Target, the flagellar secretion chaperone FliS from Sphingomonadales: MLDTLARPNGGAPNNTALQSYGRIALDARVAGASPHQLIAMLYQRLESLMREAHEAARFGNSARRLRATERALTIVDGLDTTLDMKRGGDVARALHEVYGLLRSRLLDGRAEGLGEAVNSVGEIRAAWVEMAAQLRGIAAN

Starting binder, a nanobody: DVQLQASGGGSVQAGGSLRLSCVASQNIDSMVILGWYRQVPGSQRERVALIFLGRPIYAGSVEGRFTISRDNAKNSIYLQMNNLKPEDSAVYYCRASYGTIYWGQGTQVTVSS

Predicted complex (target, then binder):
């Protein structure tokens, strides 16, 4: 588990997505990093591990698949357990449901389901990147 | 499985407006990404507008002209397209995700100069 995900929650930011991850947002401010940047890095790592598990499943390499799966589940569980369900509302609930589906696909281990899950994680990562750019005003220019 | 039914396309002159609708077969409250993409023949499908975790995100080419919205009671998302330009001509697809990606059938938008 990443240590930054265990820190106590501070004040909520102006953004609903940041409210869903209040502990991550507080830790990012203390460390001088962007909260969206930290979340995007976690999704990038998760996407890479799930892609590795998907490829291993395609080629029947169960040992490699299980290792990638264990590492991916660690990230999924960390993201899921740090959700601020009280402040995040429908957004936090939606993310919690996604993490449940990702966990299910990883545990099932079939290549088709893993491939679909890789695509979904990649889309969510890209949306986090776009949202972060929009909040900085870069996409609006 | 979620089925998405897109509608509202058509032909319009430049400067005109259209409103696209997409109805989902299931509750959309829990969907992480809802949005609209478009595709011109021979090109990759490109993002137009998304609602990501409750926040609208627009492609730069449509910002200020297009507005995405949702109506959870009707399981619907909408794209209001104002000040349309010929380069907005494309097949528009709605999309929804909550761990699985669902696509609607396309609806054609044609903008004549």
């Amino acid at each position: 588990m990443l240590d930054t995900l265990a820190r106590p929650n501070g004040g909520a930011p102006n953004n609903t997505a940041l409210q869903s991850y209040g502990r991550i947002a507080l830790d990012a401010r203390v460390a001088g990093a962007s909260p969206h940047q930290l979340i995007a890095m976690l999704y990038q790592r998760l996407e890479s591990l799930m892609r590795e598990a998907h490829e291993a499943a395609r080629f029947g390499n169960s040992a490699r698949r299980l290792r990638a799966t264990e590492r991916a589940l660690t990230i999924v569980d960390g993201l899921d357990t740090t959700l601020d369900m009280k402040r995040g509302g429908d957004v936090a609930r939606a993310l919690h449901e996604v993490y449940g589906l990702l966990r299910s696909r990883l545990l099932d281990g079939r290549a088709e389901g893993l491939g679909e899950a890789v695509n979904s994680v990649g889309e969510i990562r890209a949306a986090w990147v776009e949202m972060a750019a929009q909040l900085r005003g870069i996409a609006a220019n | 499985d979620v089925q998405l039914q897109a509608s509202g396309g058509g032909s319009v002159q430049a400067g005109g407006s259209l409103r696209l609708s997409c109805v989902a077969s299931q509750n959309i409250d829990s969907m992480v990404i809802l949005g609209w993409y478009r595709q011109v023949p021979g090109s990759q499908r490109e993002r137009v507008a998304l609602i990501f975790l409750g926040r609208p995100i627009y492609a730069g080419s449509v910002e200020g002209r297009f507005t995405i919205s949702r109506d959870n009671a009707k399981n619907s998302i909408y794209l209001q397209m104002n000040n349309l330009k010929p380069e907005d001509s494309a097949v528009y697809y709605c999309r929804a995700s909550y761990g699985t990606i669902y696509w609607g059938q396309g609806t054609q938008v044609t903008v004549s100069s």

The site on FliS is helical. Val91, Leu95, Ile124, Trp128 and Met131 form a hydrophobic patch, with acidic Glu97, Glu116, Glu123 and Glu130 nearby. All structures here are models, and all binding effects are predicted from them, not measured.

Numbering runs sequentially along each chain, without an antibody scheme. Mutated residues always belong to the binder, and the residues they touch to the target.

## Positions 53, 56 and 99

Leu53 sits against target Val91, Leu95 and Trp128, Pro56 grazes Gln134, and the Gly99 backbone hydrogen-bonds to Ser120. What happens with phenylalanine in place of Leu53, alanine in place of Pro56 and leucine in place of Gly99?

Prediction: The combination is expected to hurt. The variant cannot be docked reliably, leaving the cause open.

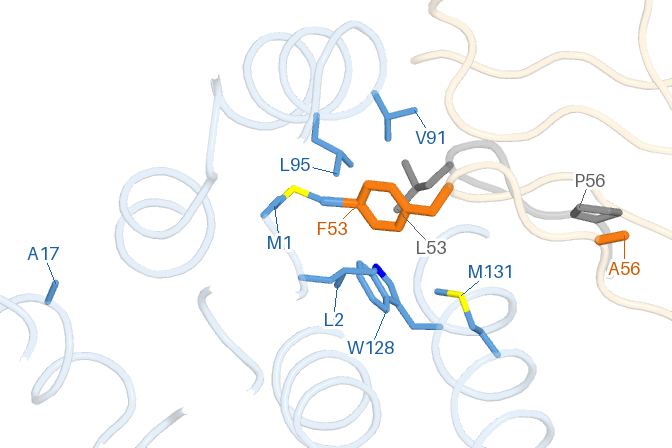
Phenylalanine replaces Leu53 and alanine Pro56 near Val91 and Trp128, with old side chains gray, new ones orange and target residues blue. These views use one predicted model apiece and draw its polar contacts as dashes; some don't hold up in repeat predictions, and the text doesn't count them.

## Positions 33, 97 and 98

Ile33 contacts target Glu123 and Ile124, Ser97 hydrogen-bonds to Glu123, and Tyr98 brushes Val98 and Leu101. What about leucine, glutamate and tryptophan in their respective places?

Prediction: Affinity is expected to decrease. The pose is uncertain, but the new glutamate may repel Glu123.

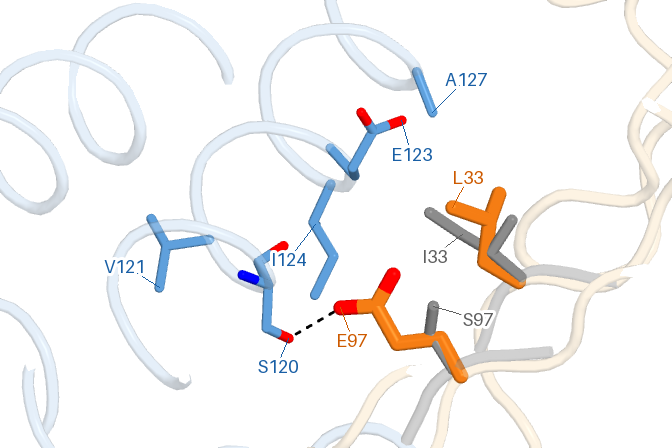
Leucine replaces Ile33 and glutamate Ser97 near target Glu123.

## Position 52

Phe52 nestles among target Ile124, Ala127, Trp128 and Met131. Can methionine serve in its place?

Prediction: This mutation is predicted to be deleterious. No dependable pose emerges, but a flexible chain plausibly fills this patch less well than a flat ring.

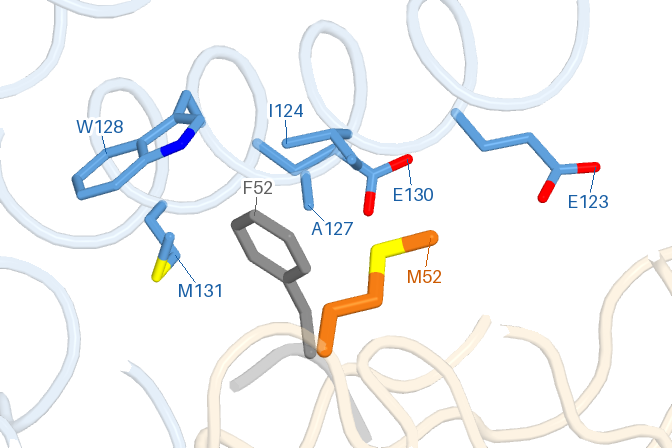
Methionine replaces Phe52 near target Trp128 and Met131.

## Positions 30, 53 and 55

Ser30 hydrogen-bonds to target Glu97, Leu53 lies on the hydrophobic patch, and Arg55 rests on Met131. What if arginine, proline and tryptophan, respectively, take their places?

Prediction: The variant comes out behind. Its placement is unresolved, though proline might distort the binder's CDR2 loop.

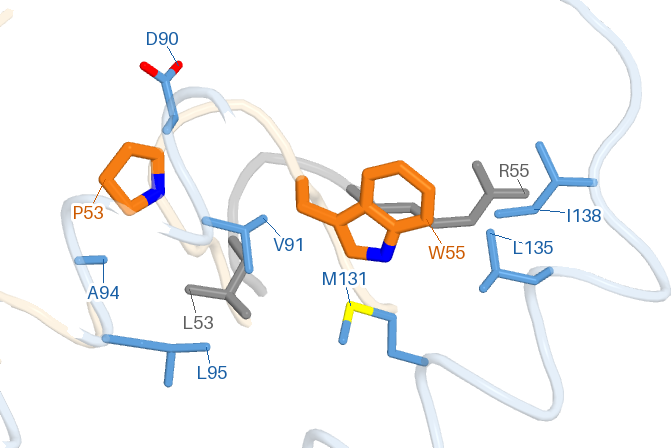
Tryptophan replaces Arg55 and proline Leu53 near target Leu95 and Met131.

## Positions 33, 57 and 95

Ile33 touches target Glu123 and Ile124, Ile57 meets Glu130 and Met131, and Arg95 forms a salt bridge with Glu123. How about arginine in place of Ile33 and tyrosine in place of the other two?

Prediction: These mutations are expected to reduce affinity. Removing Arg95's charge pair could contribute, though there is no firm structure to check.

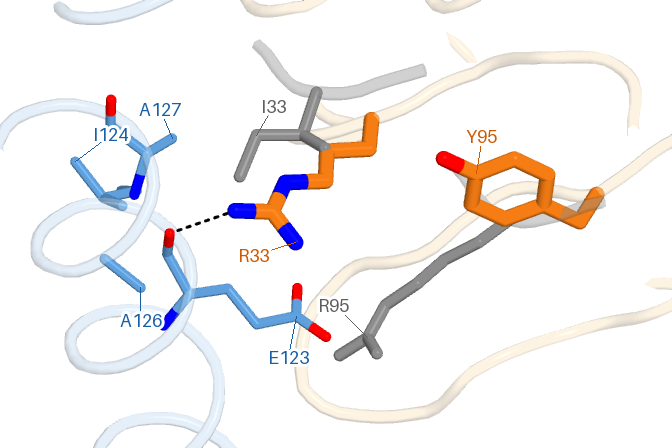
Arginine replaces Ile33 and tyrosine Arg95 near target Glu123.

## Position 99

Gly99 reaches target Ser120 through a backbone hydrogen bond. Does serine in its place matter?

Prediction: The change is predicted to be neutral, with an uncertain pose. Glycine seems dispensable, but stays in the parent sequence, the best design so far.

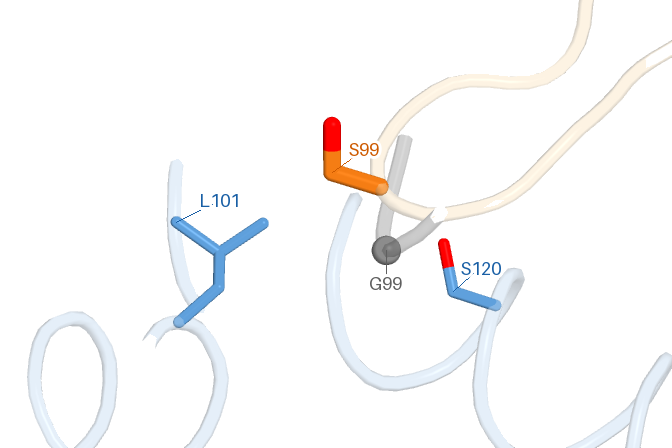
Serine replaces Gly99 near target Leu101 and Ser120.

## Positions 30 and 98

Ser30 hydrogen-bonds to target Glu97, while Tyr98 skims Val98 and Leu101. What follows from valine in place of Ser30 and arginine in place of Tyr98?

Prediction: The pair is expected to help, and both join the parent sequence. Arg98 forms a salt bridge with target Glu97, and Val30 grazes Ala94. Binder Val32 loses contact with Val98, and binder Ile101 with Asn119. A positive charge may suit this acidic edge better than a loosely engaged ring.

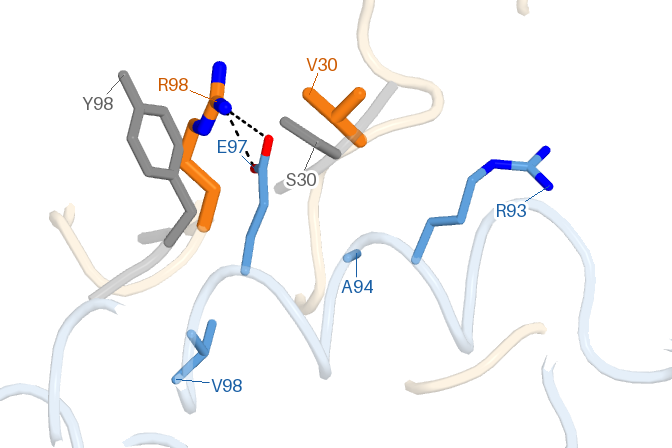
Arginine replaces Tyr98 and valine Ser30 near target Ala94 and Glu97.

## Positions 31, 52 and 95

Met31 has no steady partner, Phe52 occupies the hydrophobic patch, and Arg95 pairs with target Glu123. What do glutamine, isoleucine and leucine do in their respective places?

Prediction: Modelled affinity decreases sharply. No pose is trustworthy, but losing both ring and salt bridge is a likely cause.

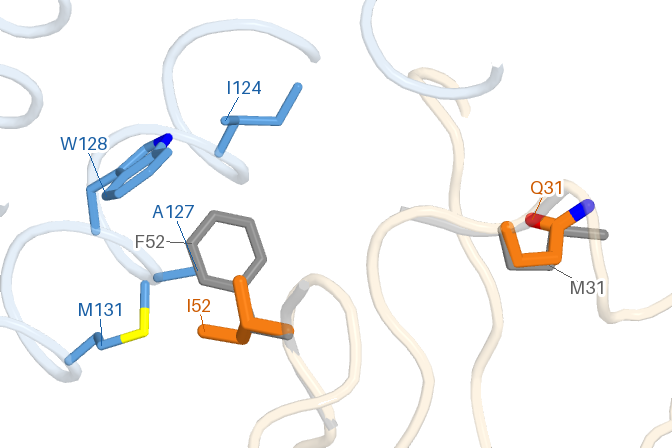
Isoleucine replaces Phe52 and glutamine Met31, overlaid on the parent's pose with target Ile124 and Trp128.

## Positions 33 and 98

Ile33 leans on target Glu123, and Arg98 pairs with Glu97. What about leucine in place of Ile33 and phenylalanine in place of Arg98?

Prediction: This variant comes out behind. Its geometry is unsettled, but phenylalanine cannot form a salt bridge, and leucine's different branching may fit poorly.

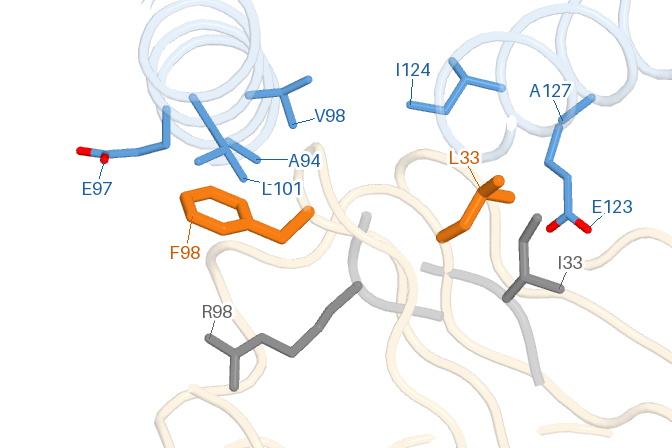
Leucine replaces Ile33 and phenylalanine Arg98 near target Glu123 and Glu97.

## Positions 29, 33 and 52

Asp29 lies against the target's like-charged Asp90, Ile33 against Glu123, and Phe52 against the hydrophobic patch. How do threonine, arginine and tyrosine fare in their respective places?

Prediction: Together they are expected to hurt. Without a clear pose, one guess is that burying polar groups at 33 and 52 outweighs any relief from repulsion.

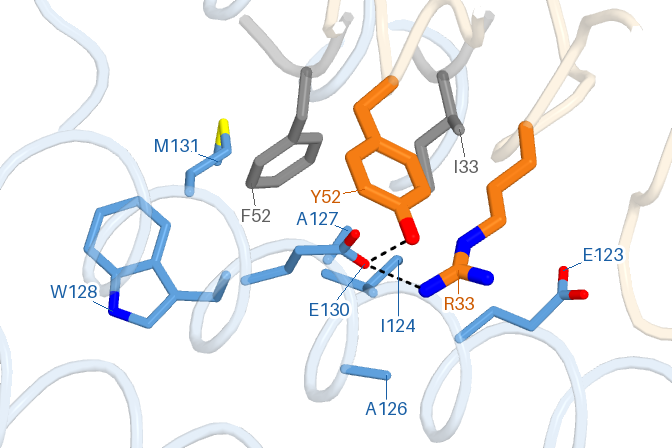
Tyrosine replaces Phe52 and arginine Ile33 near target Glu123 and Trp128.

## Position 55

Arg55 rests on target Met131. What does phenylalanine do in its place?

Prediction: It is expected to enhance affinity, and is carried forward. The ring keeps Met131 and adds target Gln134 and Leu135, although binder Val32 loses a contact with Leu95. An aromatic side chain probably covers this largely nonpolar stretch better than a charged one.

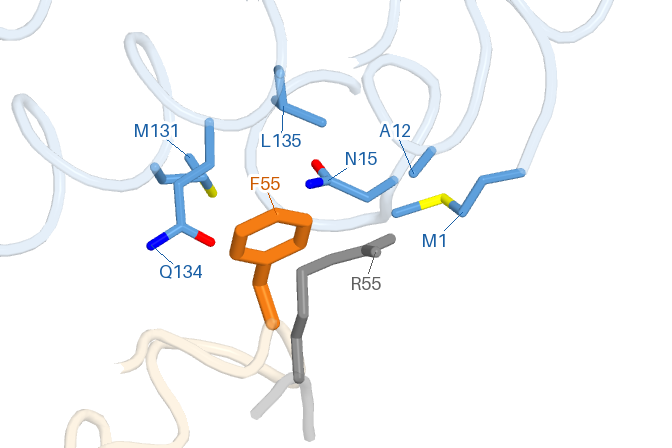
Phenylalanine replaces Arg55 near target Met131, Gln134 and Leu135.

## Positions 99 and 101

Gly99 hydrogen-bonds to target Ser120, and Ile101 again touches Asn119 in the current parent. What about tyrosine in place of Gly99 and aspartate in place of Ile101?

Prediction: Computed affinity decreases. Tyr99 settles against target Leu101 and Ser120, but Asp101 lands near Glu123, where repulsion may outweigh the added packing.

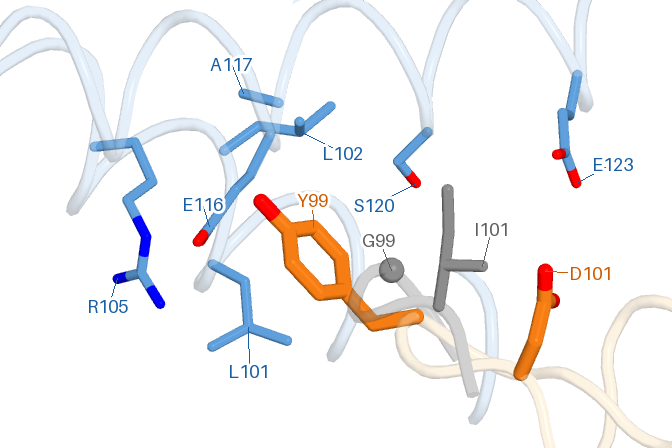
Tyrosine replaces Gly99 and aspartate Ile101 near target Ser120 and Glu123.

## Positions 52, 53 and 97

Phe52 and Leu53 share the patch around target Trp128, while Ser97 now only grazes Glu123. What if isoleucine, alanine and arginine, respectively, take their places?

Prediction: The set is predicted to be strongly deleterious. It has no reliable pose, but shrinking two neighboring hydrophobic residues probably leaves the patch poorly covered.

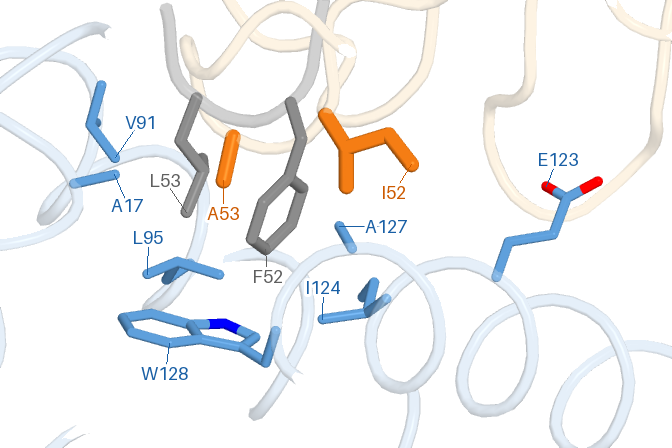
Alanine replaces Leu53 and isoleucine Phe52 near target Leu95 and Trp128.

## Position 30

Val30 makes glancing contact with target Ala94. What happens with the original serine in its place?

Prediction: Expected affinity is about unchanged, and the parent keeps valine. Ser30 brushes Ala94 and Glu97, while binder Arg98 loses its salt bridge. This suggests that the earlier gain owed more to Arg98 than to Val30, though the bridge alone does not explain it.

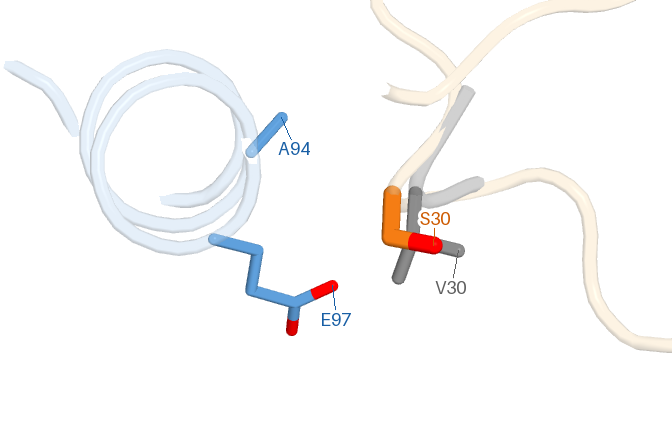
Serine replaces Val30 near target Ala94 and Glu97.

## Positions 32 and 101

Val32 tucks against target Ala94, Val98 and Ile124, and Ile101 touches Asn119. How about arginine in place of Val32 and valine in place of Ile101?

Prediction: The variant comes out far behind. Its contacts are uncertain, but a long, charged arginine seems ill suited to Val32's nonpolar surroundings.

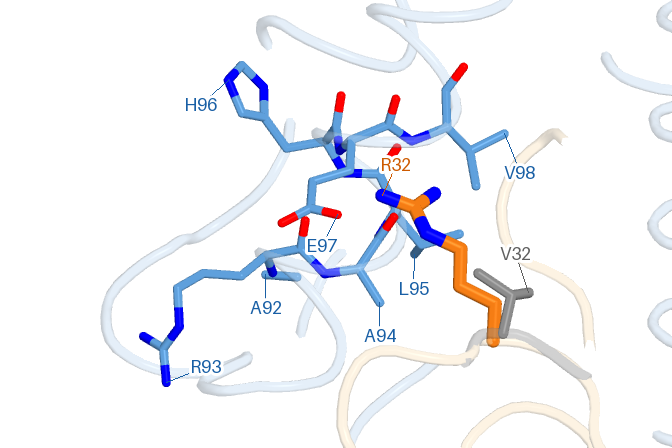
Arginine replaces Val32, overlaid on the parent's pose with target Ala94 and Val98.

## Position 33

Ile33 sits against target Glu123 and Ile124. What does lysine do in its place?

Prediction: It is expected to reduce affinity greatly. No clear pose shows why, but the position appears to need isoleucine's nonpolar shape despite the nearby acid.

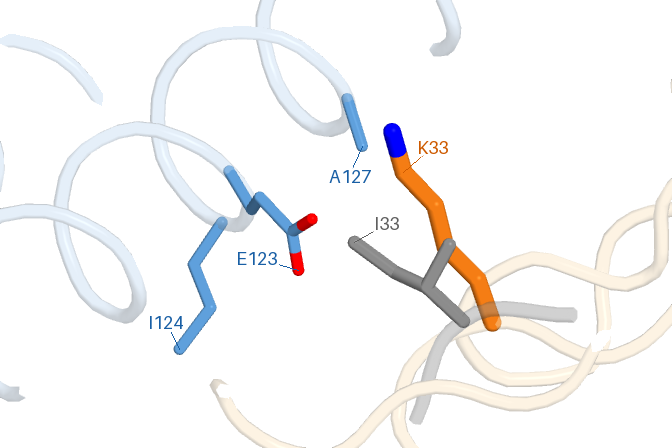
Lysine replaces Ile33 near target Glu123 and Ile124.

## Positions 33 and 53

Ile33 meets target Glu123 and Ile124, while Leu53 contacts Ala17, Val91, Leu95 and Trp128. What about serine in place of Ile33 and alanine in place of Leu53?

Prediction: Modelled affinity decreases steeply. The docking is doubtful, but both shorter side chains presumably give up hydrophobic packing.

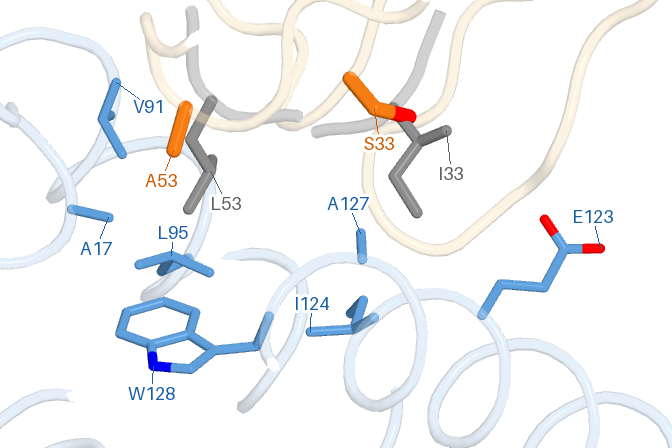
Alanine replaces Leu53 and serine Ile33 near target Leu95 and Ile124.

## Positions 30, 97 and 99

Val30 grazes target Ala94, Ser97 grazes Glu123, and Gly99 hydrogen-bonds to Ser120. What follows from threonine, arginine and valine in their respective places?

Prediction: The trio is predicted to be highly beneficial, and is kept. Thr30 lies against target Arg93 and Ala94 and hydrogen-bonds to Glu97. Arg97 forms a salt bridge with Glu123, hydrogen-bonds to Asn119 and touches Ser120. Val99 fits among target Leu101, Glu116, Ala117 and Ser120.

Binder Arg98 also gains packing against Glu97, Val98 and Leu101, while binder Ile57 loses Met131. Turning light contacts into close, complementary ones probably explains the gain, though no single mutation can take the credit.

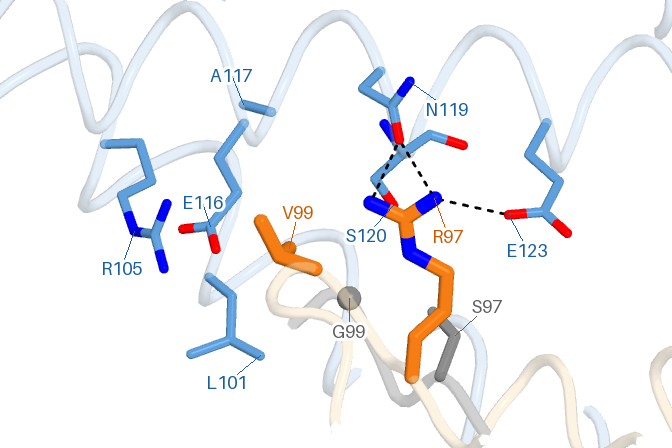
Valine replaces Gly99 and arginine Ser97 near target Leu101, Asn119 and Glu123.

## What FliS wants from a binder

The best design, far ahead of the start in predicted affinity: DVQLQASGGGSVQAGGSLRLSCVASQNIDTMVILGWYRQVPGSQRERVALIFLGFPIYAGSVEGRFTISRDNAKNSIYLQMNNLKPEDSAVYYCRARRVTIYWGQGTQVTVSS

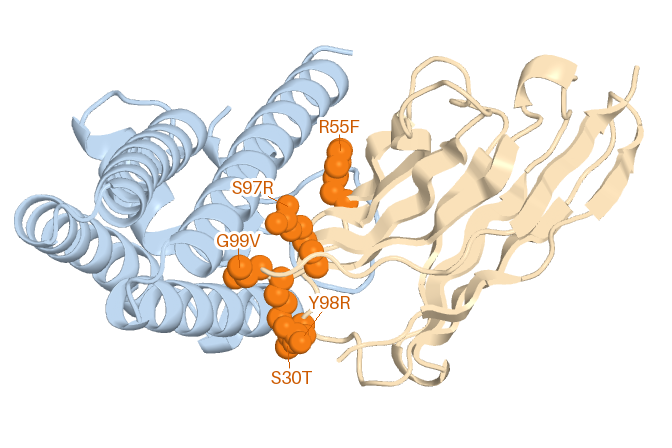
The final complex shows the target pale blue, the binder pale orange and the mutated side chains as orange spheres.

This design carries Thr30, Phe55, Arg97, Arg98 and Val99, and its interface is modelled with confidence.

The predictions favor a hydrophobic center on the binder: Val32 and Ile33 near target Ile124, Phe52 and Leu53 around Trp128, and an aromatic ring at 55 reaching Leu135. Around it, they favor partners for the target's acids. Binder Arg95 and Arg97 pair with Glu123, Arg47 with Glu130, and Arg98 and Thr30 with Glu97. In CDR3, compact Val99 adds packing, while Thr100 hydrogen-bonds to target Arg105 and Glu116.

The clearest predicted liabilities, each tested alone, are lysine at binder position 33 and methionine at 52. Combined mutations also suggest avoiding a charge at 32, a smaller residue at 53, the loss of Arg95, and acidic side chains facing target Glu123.